The target is a bacterial sterol-binding domain protein, with the sequence: MNIPNNISIKELLTEYSPKMAQELLADSGKAAELDGTQFKLVVDVDGDKYSYQVTNGKEFDVQEADLDSAQARVMISKEDLEKMIATSNLDMLLGIQNDLSRAKYEALSRVKGCMVAELENDDGSKFTIRAVLNETEAPTATFKMKTTDSAALVRKETSPVTLFMGGQMKIEGDMAFAMSTQPLFT

The starting design is a 68-residue minibinder: MTLDEKAKDYVEQMTFFGGDIEEWEKNYDKALENALKFYGITDPADRAEAKRLFREHYDKAKAEEENA

Folding the sequences together gives this model.
């Protein structure tokens, strides 16, 4: 399924992204291994909350509401998200729900802190995506890369080690925390 | 951080992102130069020593990976 570039934030977050995540999980063949799990995600667009609960890898509950707790709280400005939609640059924002597996669920449950993706566009502007993991805002690490490299990373067309060694991905902040996030990239 | 600690730190970051030895070898020269830039190592004597230390830590990581 392709996401149109002329839709609203509400259409993206309540219709297209949950349907895409469901289809990708089904196509991956990994839904069954998620039996007994409940994945909780909140997307926060300048304070407007959209919540996702995935039960047993099969039951997707999507609401325009907050959750008391979530494995990830993904925060983005309205301005950045509108530009991401218009330019079809949604890979990194949707990366968590689009790559569910038992291993990722378990790795995510053990990581506590804030990951920041700072993505540089060809025009010199930047996207900033913050992910607060397991309700823990510190420590923080910032991963800096080009938007196109972030898309290639999410699509498995490159690797974290290649981007890091090549200088395309730079890490700032708490390095011990940054290193603890490695299981999320596999 | 000492030069040794900087070299060790960079190699540890490399190994935490995974990959295999072929991928590390392909990117070695870029990684070395990026490490020198990242830690602001500009003095010629310091750069020579850092390169030697980077090789030492890299070879150790490579040997450990080959035994895994």
């Amino acid at each position: 399924m392709n996401i149109p570039n002329n839709i609203s934030i509400k259409e993206l977050l309540t219709e297209y992204s949950p349907k895409m995540a469901q289809e990708l999980l089904a196509d991956s063949g990994k839904a069954a291994e998620l039996d007994g799990t409940q994945f909780k995600l909140v997307v926060d667009v300048d304070g407007d909350k959209y919540s996702y609960q995935v039960t047993n890898g099969k039951e997707f509950d999507v609401q325009e509401a907050d959750l008391d707790s979530a494995q990830a709280r993904v925060m983005i400005s309205k301005e950045d998200l509108e530009k991401m939609i218009a330019t079809s640059n949604l890979d990194m924002l949707l990366g968590i729900q689009n790559d569910l597996s038992r291993a990722k669920y378990e790795a995510l449950s053990r990581v506590k802190g804030c990951m920041v993706a700072e993505l540089e566009n060809d025009d010199g502007s930047k996207f900033t995506i913050r992910a607060v993991l397991n309700e823990t805002e510190a420590p923080t690490a910032t991963f800096k890369m080009k938007t196109t490299d972030s898309a290639a990373l999410v699509r498995k067309e490159t690797s974290p080690v290649t981007l890091f060694m090549g200088g395309q991905m730079k890490i700032e902040g708490d390095m011990a925390f940054a290193m603890s996030t490695q299981p999320l990239f596999t | 951080m000492t030069l040794d600690e900087k070299a060790k730190d960079y190699v540890e970051q490399m190994t935490f992102f995974g990959g295999d030895i072929e991928e590390w070898e392909k990117n070695y020269d870029k990684a070395l130069e990026n490490a020198l830039k990242f830690y602001g190592i500009t003095d010629p004597a310091d750069r020579a020593e850092a390169k030697r230390l980077f090789r030492e830590h890299y070879d150790k990581a490579k040997a450990e990976e080959e035994n895994a």

The site is a largely hydrophobic, mostly helical surface that includes target P160, V161, F164, M165, M169, I171, M175 and M179, with polar S159 and T162 alongside. Binder helix 1 meets it through Y10, Q13, M14, F16 and F17, and helix 2 through E23, W24, N27, K30, A31 and N34.

All structures and binding outcomes here are computed, not measured. Each variant is compared with the baseline, the best design up to that point. Mutations are always in the binder.

## Variant 1: F17->L, E23->S, Y28->R

The likely effect of these mutations is that binding gets neither stronger nor weaker. L17 keeps the phenylalanine's contacts with target P160, V161, F164, M169 and I171. S23 retains the hydrogen bond to target T162 but loses the one to S159 and the contact with V161. Position 28 only grazes target M165 with either side chain. Opposing effects could be cancelling, and the baseline is unchanged.

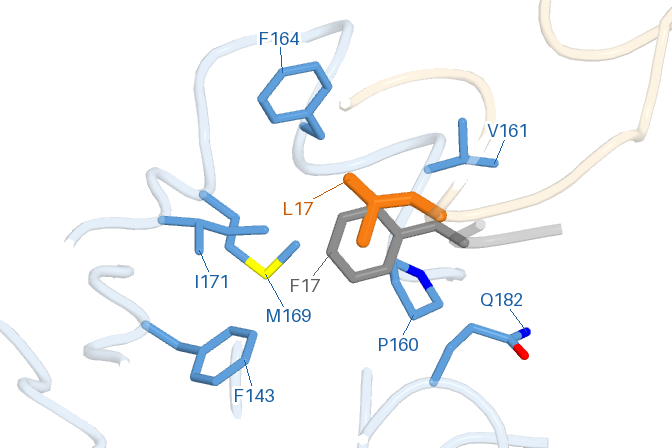
F17->L near target P160, V161, F164, M169 and I171, with the old side chain gray, the new one orange and target residues blue. In every panel, a dashed line is a polar contact in that particular model; the text follows the consensus of the predictions, so the two can differ.

## Variant 2: F17->V

In the modelled complex, F17->V is a strongly affinity-reducing change. F17 fills the hydrophobic patch around target V161, F164 and I171, whereas the valine variant cannot be placed reliably on the target. Valine is shorter and β-branched, so it may both fall short of the patch and sit poorly in helix 1. F17 stays.

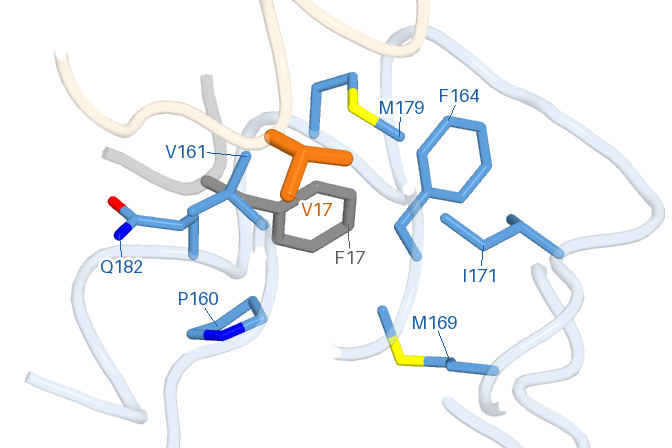
F17->V with target P160, V161, F164, M169 and I171.

## Variant 3: N27->L

Here N27->L is examined, and predicted binding is diminished by it. N27, in helix 2, rests against target M165. Leucine might seem a natural partner for methionine, yet the variant's position on the target becomes uncertain. A small polar side chain may suit this spot better, and N27 is kept.

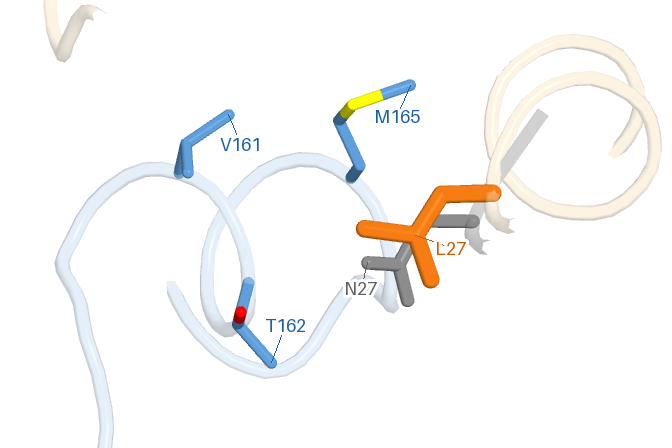
N27->L beside target V161, T162 and M165.

## Variant 4: N27->R

N27->R strongly disfavors binding in the prediction. No dependable complex emerges to show what replaces the asparagine's contact with target M165. Arginine is long and charged, and may be hard to accommodate against that nonpolar side chain. The mutation is dropped.

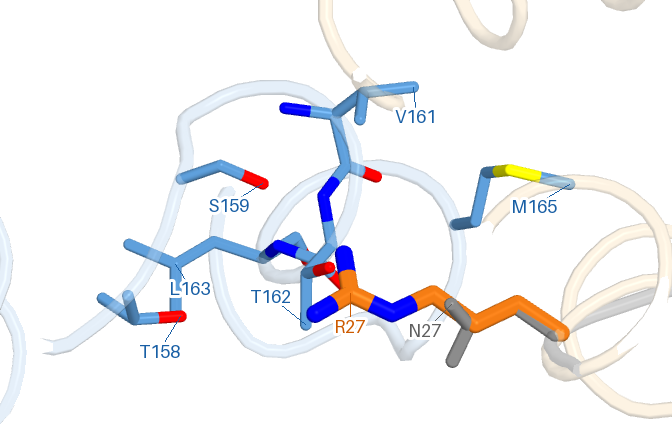
N27->R, overlaid on the baseline pose, near target V161, T162 and M165.

## Variant 5: F17->A

The likely effect of F17->A is that binding gets weaker. A methyl group can hardly cover the target patch that F17 occupies, and the binding mode is unresolved. The predicted loss is smaller than with valine, which suggests that shape or helix preference matters as well as size. The baseline stands.

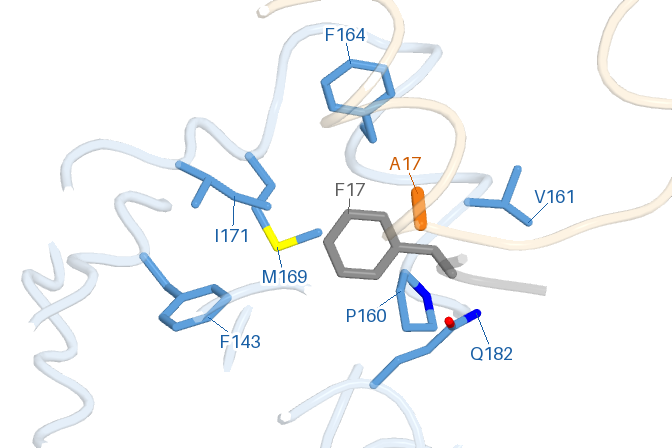
F17->A facing target P160, V161, F164, M169 and I171.

## Variant 6: F17->L

On its own, F17->L is computed to be a strongly affinity-enhancing change. L17 touches the same target residues as F17, namely P160, V161, F164, M169 and I171, so the contacts do not explain the gain. Leucine favors helices and may fit the patch more comfortably than a rigid ring. By inference, E23->S, Y28->R or both masked this benefit in variant 1.

This variant becomes the baseline. In its model, binder N27 also hydrogen-bonds to target T162, and binder N34 touches target G167.

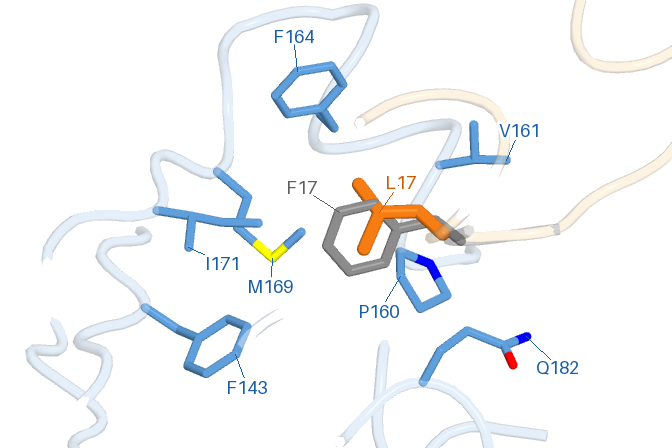
F17->L among target P160, V161, F164, M169 and I171.

## Variant 7: L17->I, N27->E, N34->F

With L17->I, N27->E and N34->F together, predicted binding is greatly diminished. The variant has no well-defined placement. Isoleucine brings β-branching to the hydrophobic patch, glutamate puts a charge where N27 bonds to target T162, and phenylalanine cannot reproduce the side-chain hydrogen bonding available to N34 at the backbone of target M165 and G166. Any of these could be responsible, and none is kept.

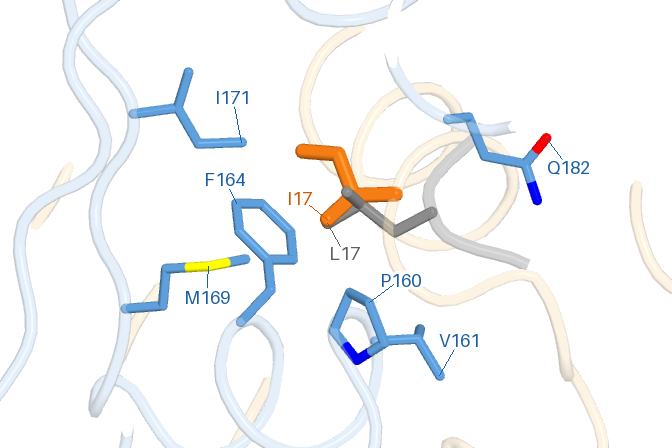
L17->I, overlaid on the baseline pose, with target V161, F164, M169 and I171.

## Variant 8: E23->A

E23->A is predicted to disfavor binding strongly. E23, in helix 2, hydrogen-bonds to target S159 and T162 and lies against V161. A23 makes neither bond and only brushes target V161, T162 and M165. The carboxylate probably anchors the binder to the two hydroxyl-bearing residues, a reading consistent with serine's partial loss of these bonds in variant 1. E23 is retained.

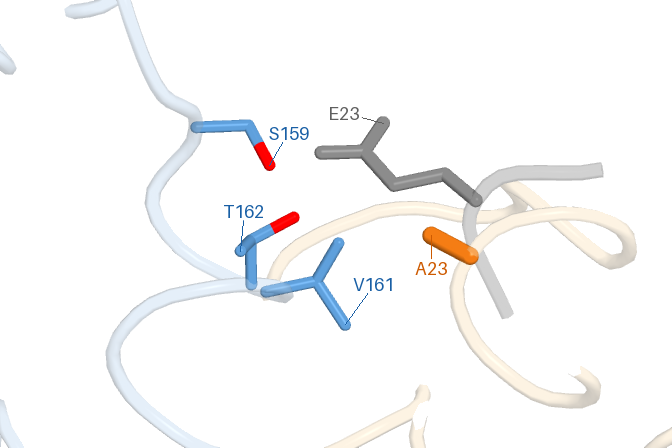
E23->A opposite target S159, V161 and T162.

## Variant 9: T15->V

The likely effect of T15->V is that binding stays about the same. Position 15 lies in helix 1, but neither threonine nor the similarly sized valine makes lasting contact with the target. Exchanging a hydroxyl for a methyl there appears to matter little, and the baseline keeps T15.

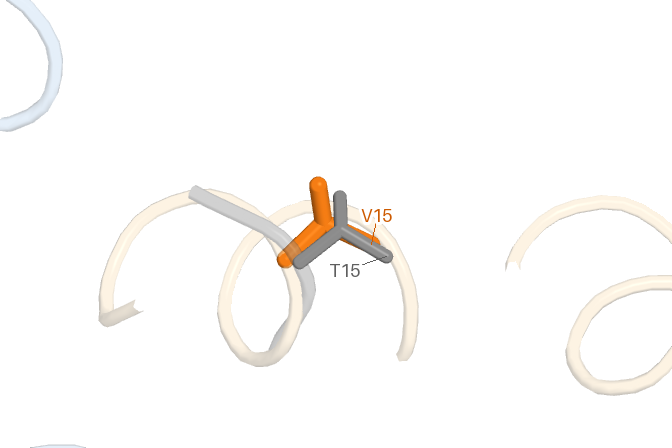
T15->V, with no target residue close enough to be drawn.

## Variant 10: E12->D, L17->I, E23->Q

In the modelled complex, this combination is strongly affinity-reducing. Its docking is too uncertain to assign new contacts. E12 only skims target M179, so the likelier causes are the altered branching at position 17 and the loss of charge from the group that bonds to target S159 and T162. Their effects cannot be separated, and the baseline is unchanged.

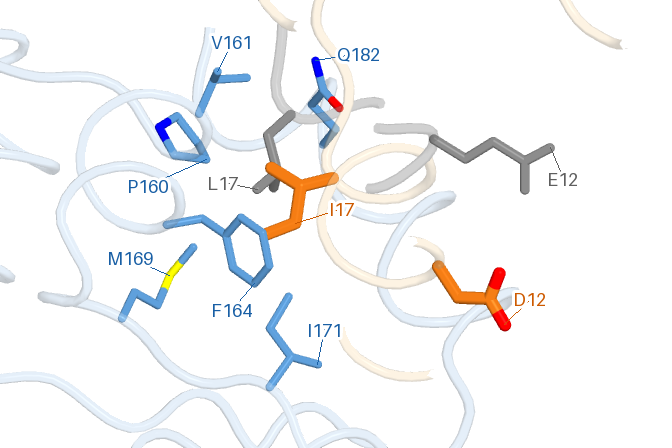
L17->I and E12->D, with target V161, F164, M169 and I171.

## Variant 11: G18->L, N27->H, K30->R

Here G18->L, N27->H and K30->R are examined, and computed binding is greatly diminished. No reliable arrangement is found. G18 sits in a loop, just touching target V161 and Q182, where leucine could crowd the interface or strain the turn. Histidine may disturb N27's bond to target T162, while K30 has only marginal contact with target M165 and G166 to lose. None of the mutations is carried forward.

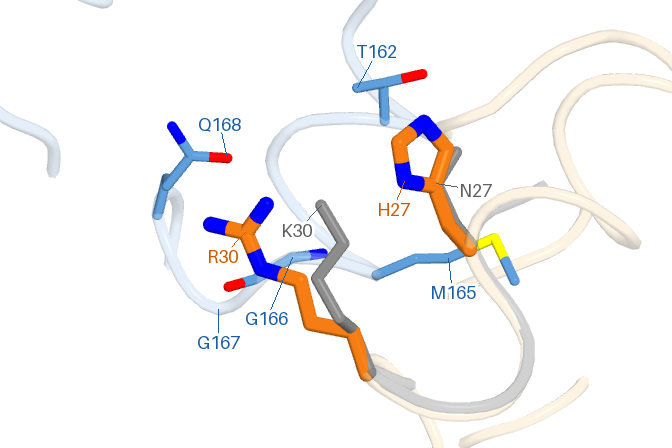
K30->R and N27->H, overlaid on the baseline pose, near target T162, M165 and G166.

## Variant 12: F16->M, L17->F, N34->T

Together these mutations strongly disfavor binding in the model. M16 still meets target M179, and F17 keeps leucine's partners while adding M179. T34 retains a hydrogen bond to the backbone of target M165 but trades the one to G166 for one to G167. These modest shifts do not explain the drop. Undoing the mutation of variant 6 plausibly contributes, although the others may as well. The baseline stands.

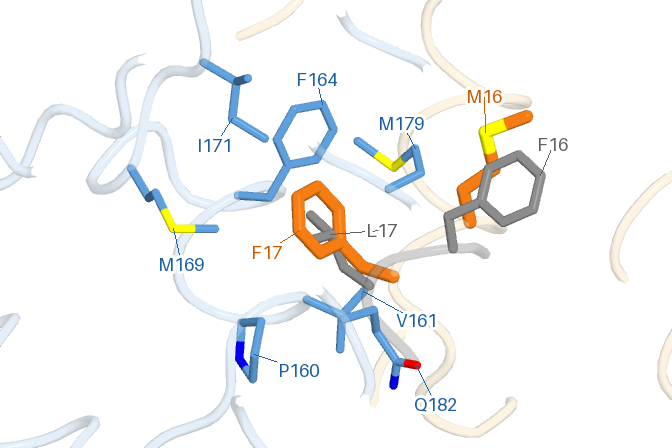
L17->F and F16->M with target V161, F164, I171 and M179.

## Variant 13: M14->I, L17->H, E23->Q

The likely effect of these mutations is that binding gets much weaker. The model settles on no clear binding mode. Isoleucine replaces the flexible M14 that lies against target F164 and M165, histidine brings polarity to the hydrophobic patch, and glutamine again neutralizes position 23. Each is a possible cause, and all are discarded.

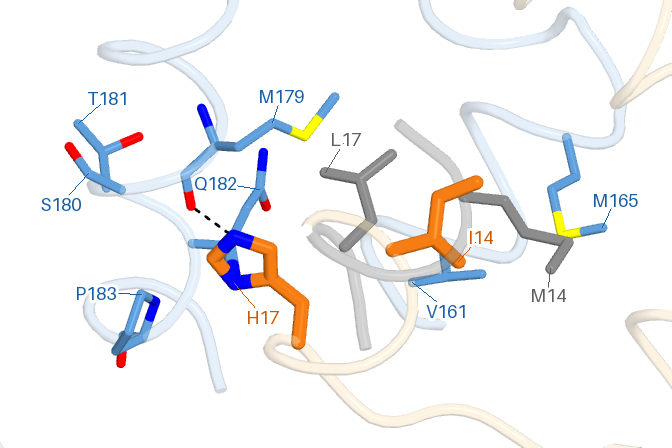
L17->H and M14->I with target V161, M165, M179 and Q182.

## Variant 14: E12->Q, G18->L, N27->K

This variant is predicted to be strongly affinity-reducing. Its placement is again in doubt. E12 has little contact with the target, but the bulkier loop residue and the long, charged lysine beside target T162 and M165 echo variants 11 and 4. The individual contributions are unresolved, and the baseline is kept.

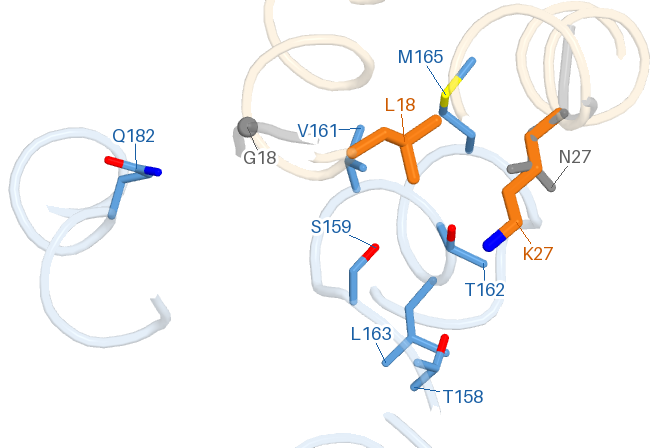
N27->K and G18->L, overlaid on the baseline pose, near target V161, T162, M165 and Q182.

## Variant 15: D9->L, T15->V, E65->K

With D9->L, T15->V and E65->K together, predicted binding is greatly enhanced. D9, in helix 1, has no persistent target contact, whereas L9 lightly touches target M175 and M179. Position 15 and position 65, in helix 3, remain out of contact.

A nonpolar side chain near two methionines is chemically reasonable, but such light contact hardly explains the gain. T15->V alone was neutral and the other mutations are not tested singly, so the credit belongs to the set. This variant becomes the baseline.

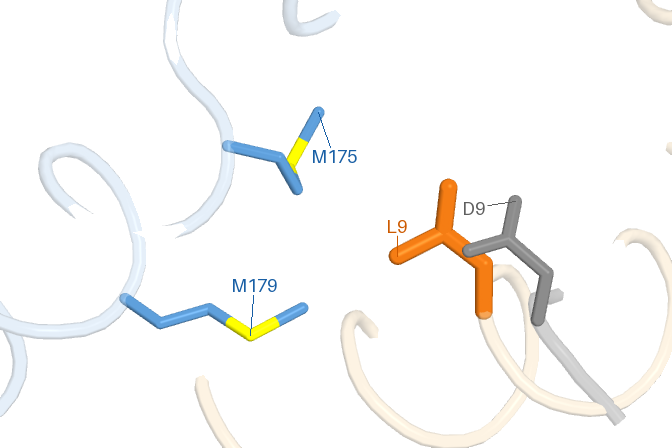
D9->L near target M175 and M179.

## Final design

The best design overall is variant 15: MTLDEKAKLYVEQMVFLGGDIEEWEKNYDKALENALKFYGITDPADRAEAKRLFREHYDKAKAEKENA

It carries D9->L, T15->V, F17->L and E65->K, and is predicted to bind far better than the starting design, with a confidently modelled interface. Binder F16, which initially touched only target M179, now also reaches F143, I171, A178, Q182 and F185.

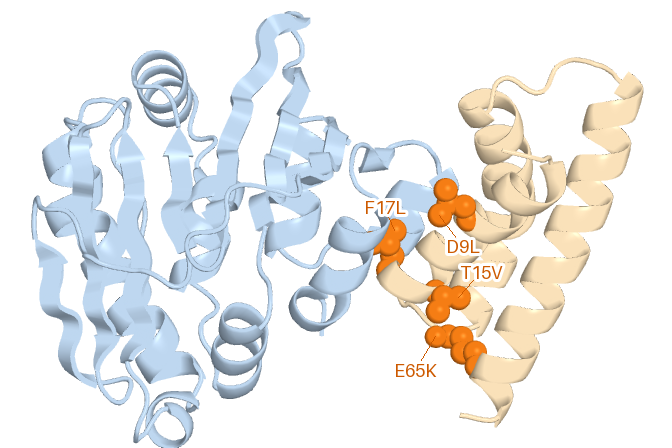
The final complex, with the target pale blue, the binder pale orange and side chains that differ from the start as orange spheres.

## What the target wants

The predictions favor a hydrophobic face on binder helix 1. Leucine is preferred at position 17, against target P160, V161, F164, M169 and I171. Around it, F16 covers the area near target M179, while Y10, Q13 and M14 meet F164, with Y10 bonding to its backbone. Leucine at position 9 may help, though it is supported only in combination.

On helix 2, the predictions favor glutamate at position 23 for target S159 and T162, and asparagine at position 27 beside M165. W24 and A31 also rest against target M165, and N34 bonds to the backbone of M165 and G166, though these are not tested individually.

The predictions argue against alanine, valine or a return to phenylalanine at position 17, alanine at 23, and leucine or arginine at 27. Isoleucine or histidine at 17, glutamine at 23, leucine at 18 and replacements for N34 are also suspect, but that evidence comes only from combined mutations.